Engineer: The target is a histidine phosphatase family protein from a Chloroflexota bacterium: MPDGRPSVRLLLIRHGQAGGPGLVYGPTVALTARGHEQASHIAEGLAARDVTRLVSSHYARARQTAEVSAQRLGHELDIDDRLGEIEMGDESEVSIAEIIQEQRYLRLWQPHHRHSDQGETLAGFQERVSAALSEIVESGLAAADGATETVAVFTHGGTIAAAMRWAYGQMPHDDWLADVEIHNASITEIERWPLGRHPEGAPQHTALHRLNDVRHLPAELVTDF

The starting design is a 63-residue minibinder: MSDKDHDKVKEELNEQFDEMAEDVLEMVREELKDTATEEELEEALEKGKRFARRVKRFYKGQL

Where does it sit?

Analyst: Its two helices lie against a greasy target surface that includes Ile96, Ile100, Tyr105 and Leu108. Its C-terminus reaches into a more polar pocket around the target's Arg14, Tyr25, Arg61 and Gly157. All structures and outcomes here are computed predictions about the interface, not measurements. Each variant is compared with the reference, the best design so far.

Engineer: What does F17G/K47P/R53Y do to affinity?

Analyst: It is predicted to reduce it sharply, and no reliable pose emerges. The binder gives up Phe17, which rests on the target's Ile96 and Ile100, and Arg53, which pairs with the target's Asp179. Glycine and proline also tend to destabilize helices, so several causes are plausible.

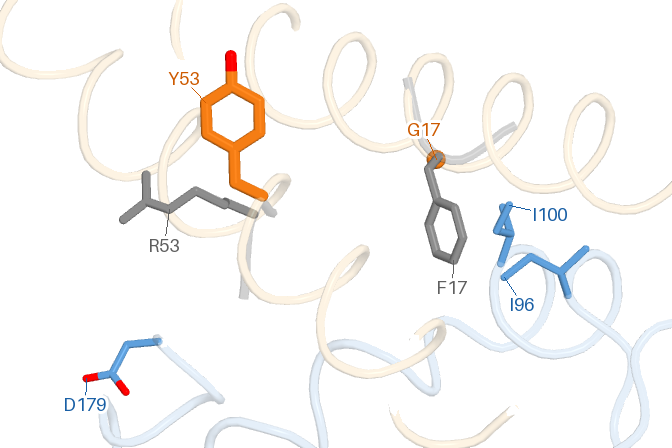
F17G and R53Y near target Ile96, Ile100 and Asp179, with old side chains gray, new ones orange and target residues blue. Throughout, dashed lines are the polar contacts of just the one model drawn; the text goes by what most predictions agree on, which may be fewer bonds.

Engineer: Does H6F/R50L/R54M/Y59N give better affinity than the reference?

Analyst: No, predicted affinity is about equal. Binder Phe6 trades histidine's hydrogen bond to target Gln17 for wider packing against Gly19, Leu23 and Thr32. Met54 replaces a salt bridge to the target's Asp175 with packing on Trp176 and Asp179, while Leu50 makes no lasting contact. Asn59 still hydrogen-bonds to target Tyr25 but loses several hydrophobic partners. Gains and losses may cancel.

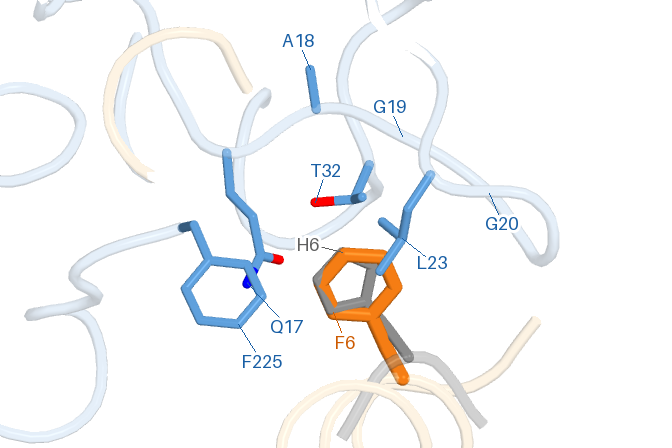
H6F beside target Gln17, Gly19, Leu23 and Thr32.

Engineer: Rate F17S/V24L/R57F as positive, negative or null for affinity.

Analyst: Strongly negative in the prediction, with no trustworthy pose. The binder again lacks the Phe17 ring, and also Arg57, whose charge suits the target's Asp179 and Glu181. The added bulk at binder position 24, facing target Tyr105, could matter too.

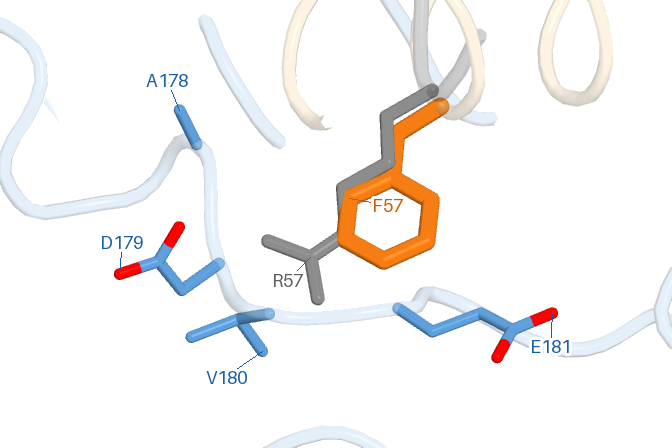
R57F beside target Asp179 and Glu181.

Engineer: How does V9R/L13V/K47R stack up on binding?

Analyst: Roughly level, as modelled. In the binder's first helix, Arg9 keeps target Pro21 but loses Leu23, and the smaller Val13 holds Ile96 and Phe225 while adding Pro21. Binder position 47 goes from grazing target Trp109 to no stable contact. The main hydrophobic packing largely survives.

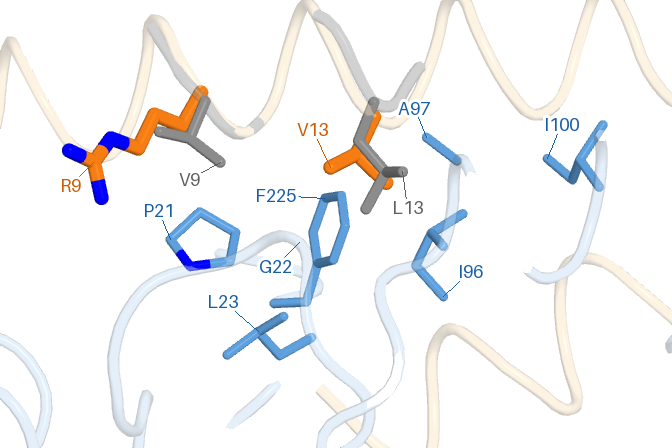
L13V and V9R near target Pro21, Leu23, Ile96 and Phe225.

Engineer: What happens to affinity with K47R/G61D/L63Q?

Analyst: Predicted affinity rises, and this becomes the reference. Binder Asp61 keeps glycine's backbone hydrogen bond to target Gly157 and adds packing there. Gln63 gives up leucine's packing on the target's Leu23 and Ile96, but hydrogen-bonds to the Leu23 backbone and stays against Tyr25 and Phe225. Arg47 has no lasting partner, so I suspect the gain comes from polar groups suiting the pocket, though no mutation is isolated.

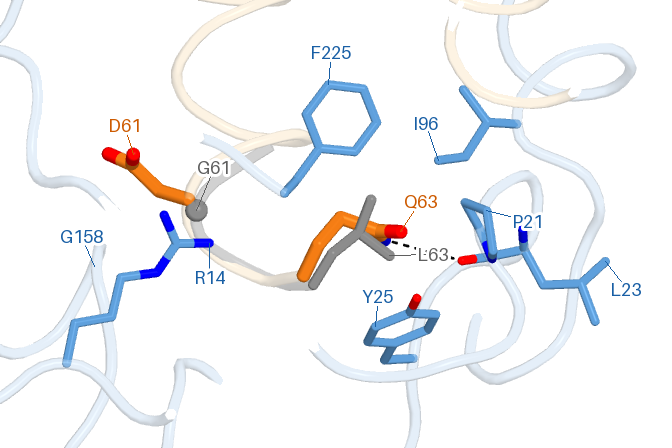
L63Q and G61D near target Arg14, Leu23, Tyr25 and Phe225.

Engineer: Does K10R/F58L/Y59F improve on the new reference?

Analyst: No, poorer affinity is predicted. Binder Phe58 nestles among target Ile86, Met88, Leu108 and His115, whereas leucine reaches only Leu108. Arg10 keeps the salt bridge to target Asp224 but comes close to the like-charged Arg34. Phe59 preserves tyrosine's packing and adds Met88, so the other two mutations look likelier causes.

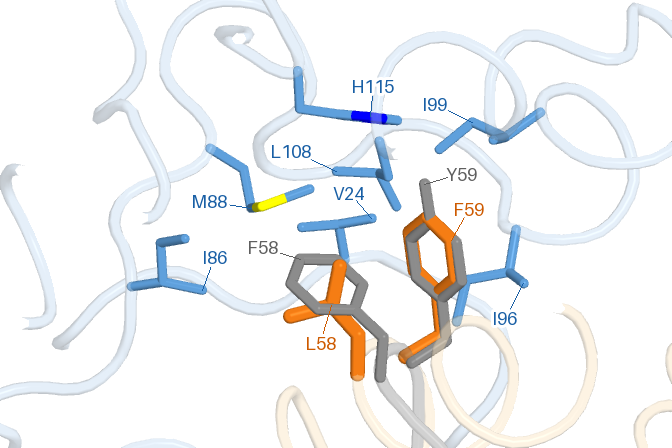
Y59F and F58L among target Ile86, Met88, Ile99, Leu108 and His115.

Engineer: Is K10N/N14G/M20Y positive, negative or null?

Analyst: Heavily negative, by prediction. Binder Asn10 cannot replace lysine's salt bridge to target Asp224, and Gly14 may loosen the first helix. Tyr20 keeps methionine's packing on target Ile100 and Tyr105 and adds a hydrogen bond to the latter. Yet binder residues 13, 16 and 24 lose packing, which suggests the helix sits less snugly.

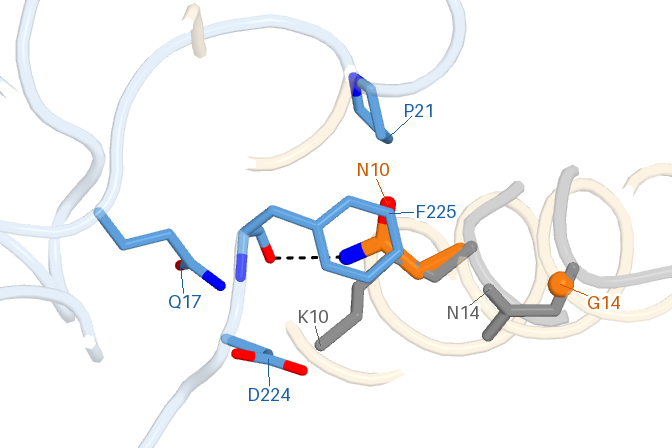
K10N and N14G near target Pro21, Asp224 and Phe225.

Engineer: Where does V55A/D61Y/Q63L stand against the reference?

Analyst: About level in predicted binding. Binder Ala55 loses most of valine's contact with target Tyr105 and Leu108, and Leu63 loses glutamine's hydrogen bonds. Tyr61 may compensate by packing on the target's Gly157, Gly158 and Ile182 and hydrogen-bonding to the backbone of Val180 and Ile182.

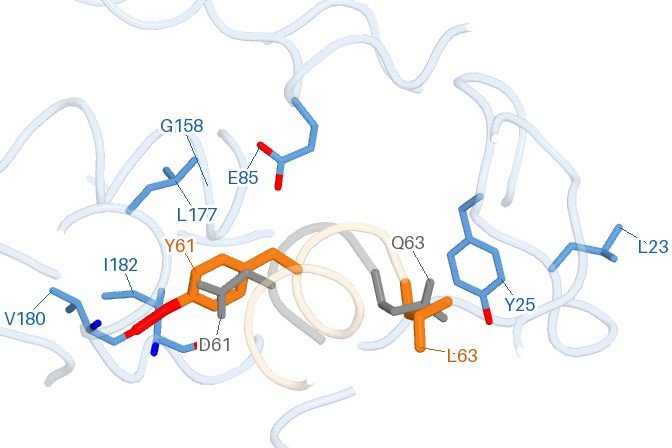
Q63L and D61Y near target Tyr25, Gly158, Val180 and Ile182.

Engineer: What effect does D7T/F51Y/R54Q have on affinity?

Analyst: It reduces predicted affinity. Binder positions 7 and 54 lose their salt bridges to target Arg34 and Asp175, respectively. Tyr51 hydrogen-bonds to the backbone of target Tyr105 but loses phenylalanine's packing on Leu106 and Leu108. A hydroxyl may suit that greasy patch poorly, though the blame could be shared.

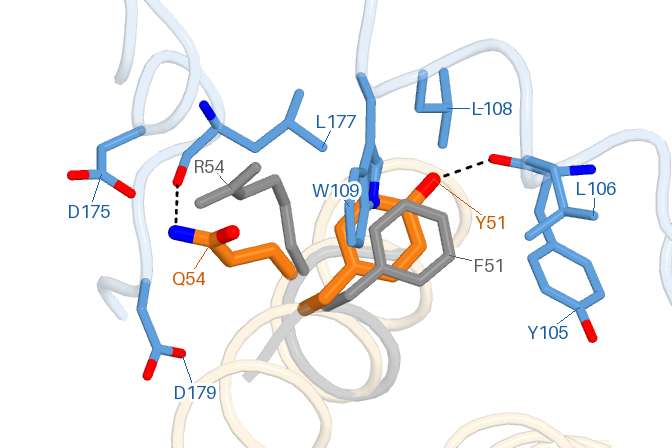
F51Y and R54Q near target Tyr105, Leu106, Leu108 and Asp175.

Engineer: Does F17L/F51L/R54M/F58W bind better than the reference?

Analyst: No, it is expected to bind more weakly. Binder Leu17 only brushes target Ile96 and Ile100, and Leu51 retains only Trp109, so leucine seems too small in both places. Met54 loses the Asp175 salt bridge without finding a new partner. Trp58 still fills its hollow, exchanging the target's His115 for Leu122.

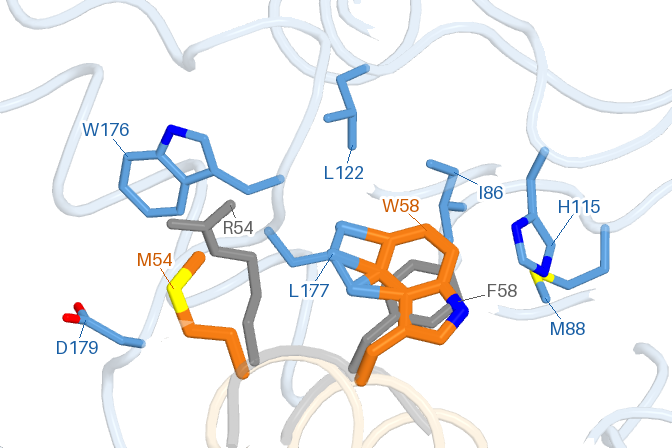
F58W and R54M near target Ile86, Met88, His115, Leu122 and Leu177.

Engineer: How would you rate M1K/D3A/R57E?

Analyst: Negative, according to the prediction. Binder Lys1 leaves target Pro21, and Ala3 loses the salt bridge and hydrogen bond to target Arg34. Glu57 puts a negative charge beside the target's Glu181, where arginine had packed, so repulsion probably contributes.

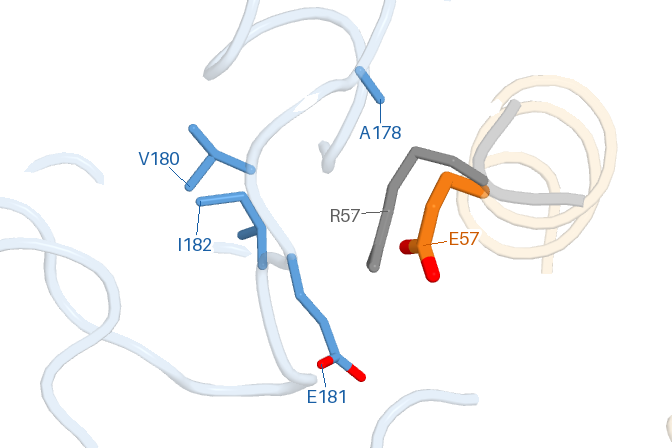
R57E beside target Val180, Glu181 and Ile182.

Engineer: How does F17V/F58N/Q63R compare on binding?

Analyst: Far behind in the prediction, with no dependable pose. The binder loses the rings that cover target Ile96 and Ile100 on one side and Ile86 and Met88 on the other. Arg63 also brings a long cationic side chain to an end that had been hydrogen-bonded to target Arg61. Any of these could be disruptive.

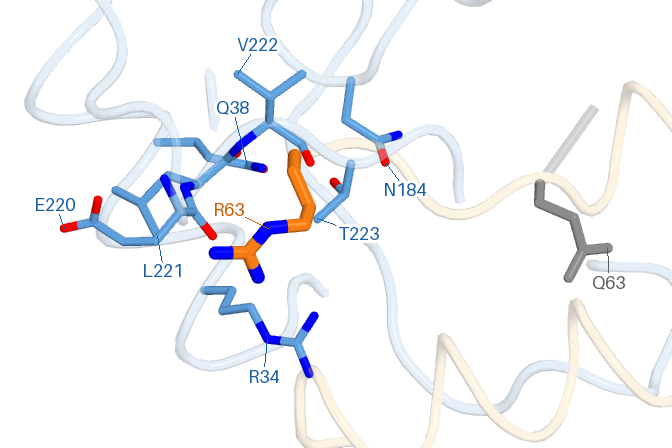
Q63R, with the variant laid onto the reference's pose, near target Arg34, Gln38 and Glu220.

Engineer: What does D5S/N14D/R54G/K60Y do to affinity?

Analyst: It raises predicted affinity, and all four mutations carry forward into the new reference. Binder Tyr60 keeps the backbone hydrogen bond to target Arg14 and the packing on Phe225, but loses lysine's salt bridge to Asp224. Gly54 drops the Asp175 bridge, while Ser5 and Asp14 make little or no contact. Binder His6 and Val9 now pack on Phe225, although Leu13 leaves it. The contacts don't clearly explain the gain.

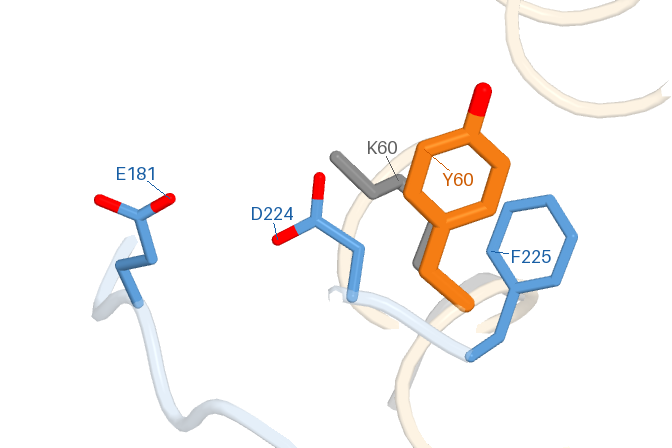
K60Y beside target Glu181, Asp224 and Phe225.

Engineer: Does D7E/L13I/Q16M/Y59W give better affinity than that?

Analyst: No, much poorer affinity is predicted. The first helix looks fine: Glu7 pairs with target Arg34, Ile13 stays on Ile96, and Met16 adds Ile100. But Trp59 loses tyrosine's hydrogen bond to target Glu91 and its packing on Ile96 and Leu108. Binder residues 61 and 62 also lose backbone bonds to target Gly157 and Glu85, so the larger ring may be displacing the C-terminus.

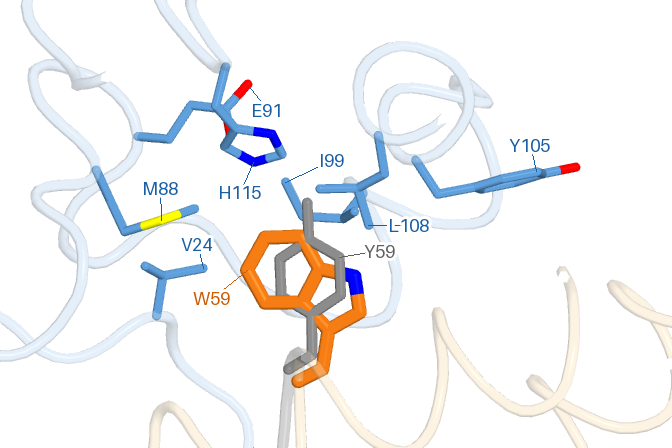
Y59W among target Val24, Met88, Glu91, Ile99 and Leu108.

Engineer: Rate Q16E/M20F/Q63E for affinity.

Analyst: Strongly negative, as computed. Binder Glu16 leaves target Ala97, Phe20 loses Ile100, and binder residues 24, 27 and 51 lose packing on Tyr105 or Leu106. As with tyrosine, a ring at position 20 may fit worse than flexible methionine. Glu63 gains a hydrogen bond to target Tyr25 but loses those to Arg14, His15 and Leu23.

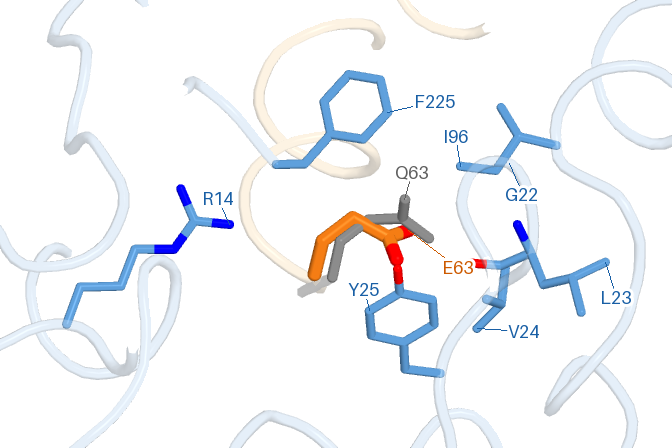
Q63E near target Arg14, Leu23, Tyr25 and Phe225.

Engineer: How does K10N/M27W/Q62V/Q63F stack up?

Analyst: Behind the reference in predicted binding. Binder Asn10 reduces the salt bridge with target Asp224 to a hydrogen bond, and Trp27 trades target Gln103 for Trp109. Val62 and Phe63 find hydrophobic partners but lose hydrogen bonds to the target's Tyr25, Glu85, Arg14, His15 and Leu23. The new packing apparently doesn't repay the polar losses.

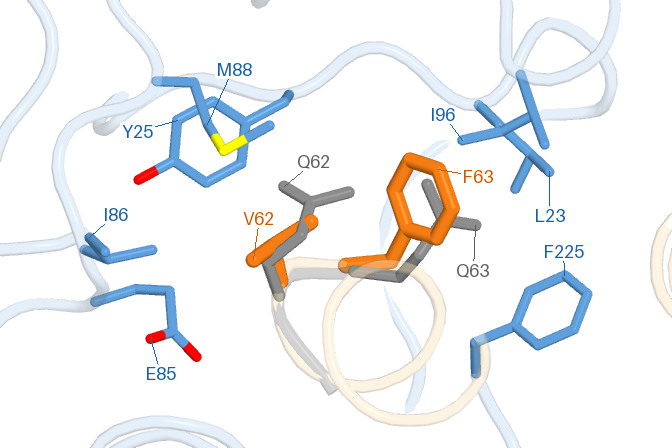
Q63F and Q62V near target Leu23, Tyr25, Glu85, Met88 and Phe225.

Engineer: And what does L13V/R50I/Y59M/D61L do to affinity?

Analyst: It lowers it in the prediction. Binder Met59 only skims target Val24 and Ile96, losing tyrosine's broad packing and its bond to Glu91. Leu61 adds target Ile182 but loses a backbone hydrogen bond to Arg14. Val13 keeps target Ile96 and adds Phe225, and position 50 remains without a stable partner. Position 59 is a suspect, though asparagine there was tolerated in a different combination.

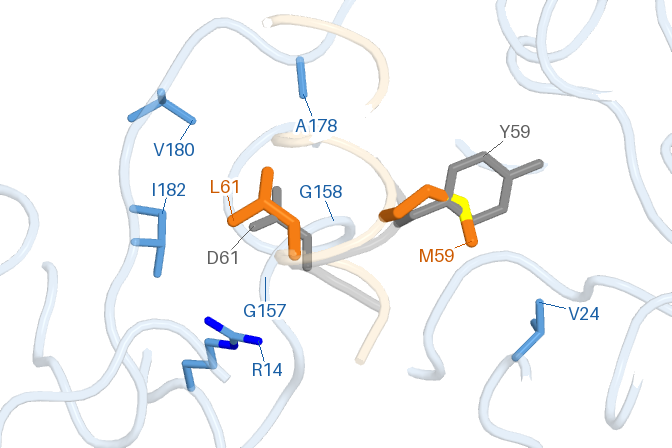
D61L and Y59M near target Arg14, Val24, Gly157 and Ile182.

Engineer: Which design is best overall?

Analyst: The one combining K47R/G61D/L63Q with D5S/N14D/R54G/K60Y. It has a confidently modelled interface and is predicted to bind better than the start.

Its sequence is: MSDKSHDKVKEELDEQFDEMAEDVLEMVREELKDTATEEELEEALERGKRFARGVKRFYYDQQ

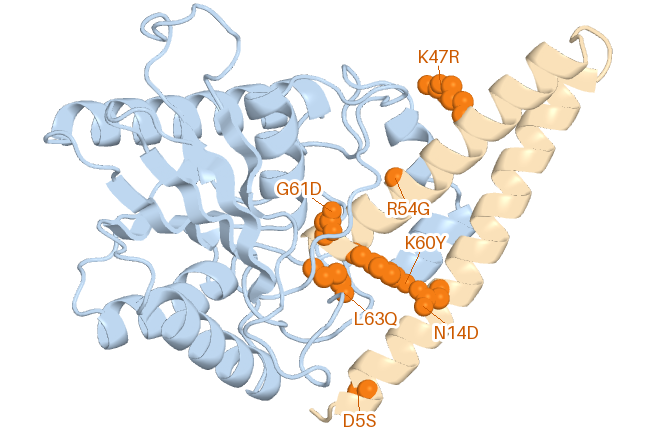
The whole final complex, with the target pale blue, the binder pale orange and side chains that differ from the start as orange spheres.

Engineer: So what does this target want from a binder?

Analyst: The predictions favor a hydrophobic face leading into a hydrogen-bonded C-terminus, though every mutation came with others, so individual roles are inferred. On the binder, they favor Phe17 over target Ile96 and Ile100, flexible Met20 against Ile100 and Tyr105, Phe51 by Leu106 and Trp109, and Phe58 by Ile86 and Met88. Tyr59 supplies both packing and a hydrogen bond to target Glu91.

In the pocket, they favor binder Tyr60, Asp61, Gln62 and Gln63, whose backbones bond to the target's Arg14, His15, Arg61, Glu85 and Gly157, although a variant with Tyr61 and Leu63 holds level. Binder Lys10 suits target Asp224, while the Asp175 salt bridge from position 54 appears dispensable.

They disfavor smaller side chains at binder positions 17, 51 and 58, rings at 20, tryptophan at 59, a negative charge at 57 and a charged side chain at 63.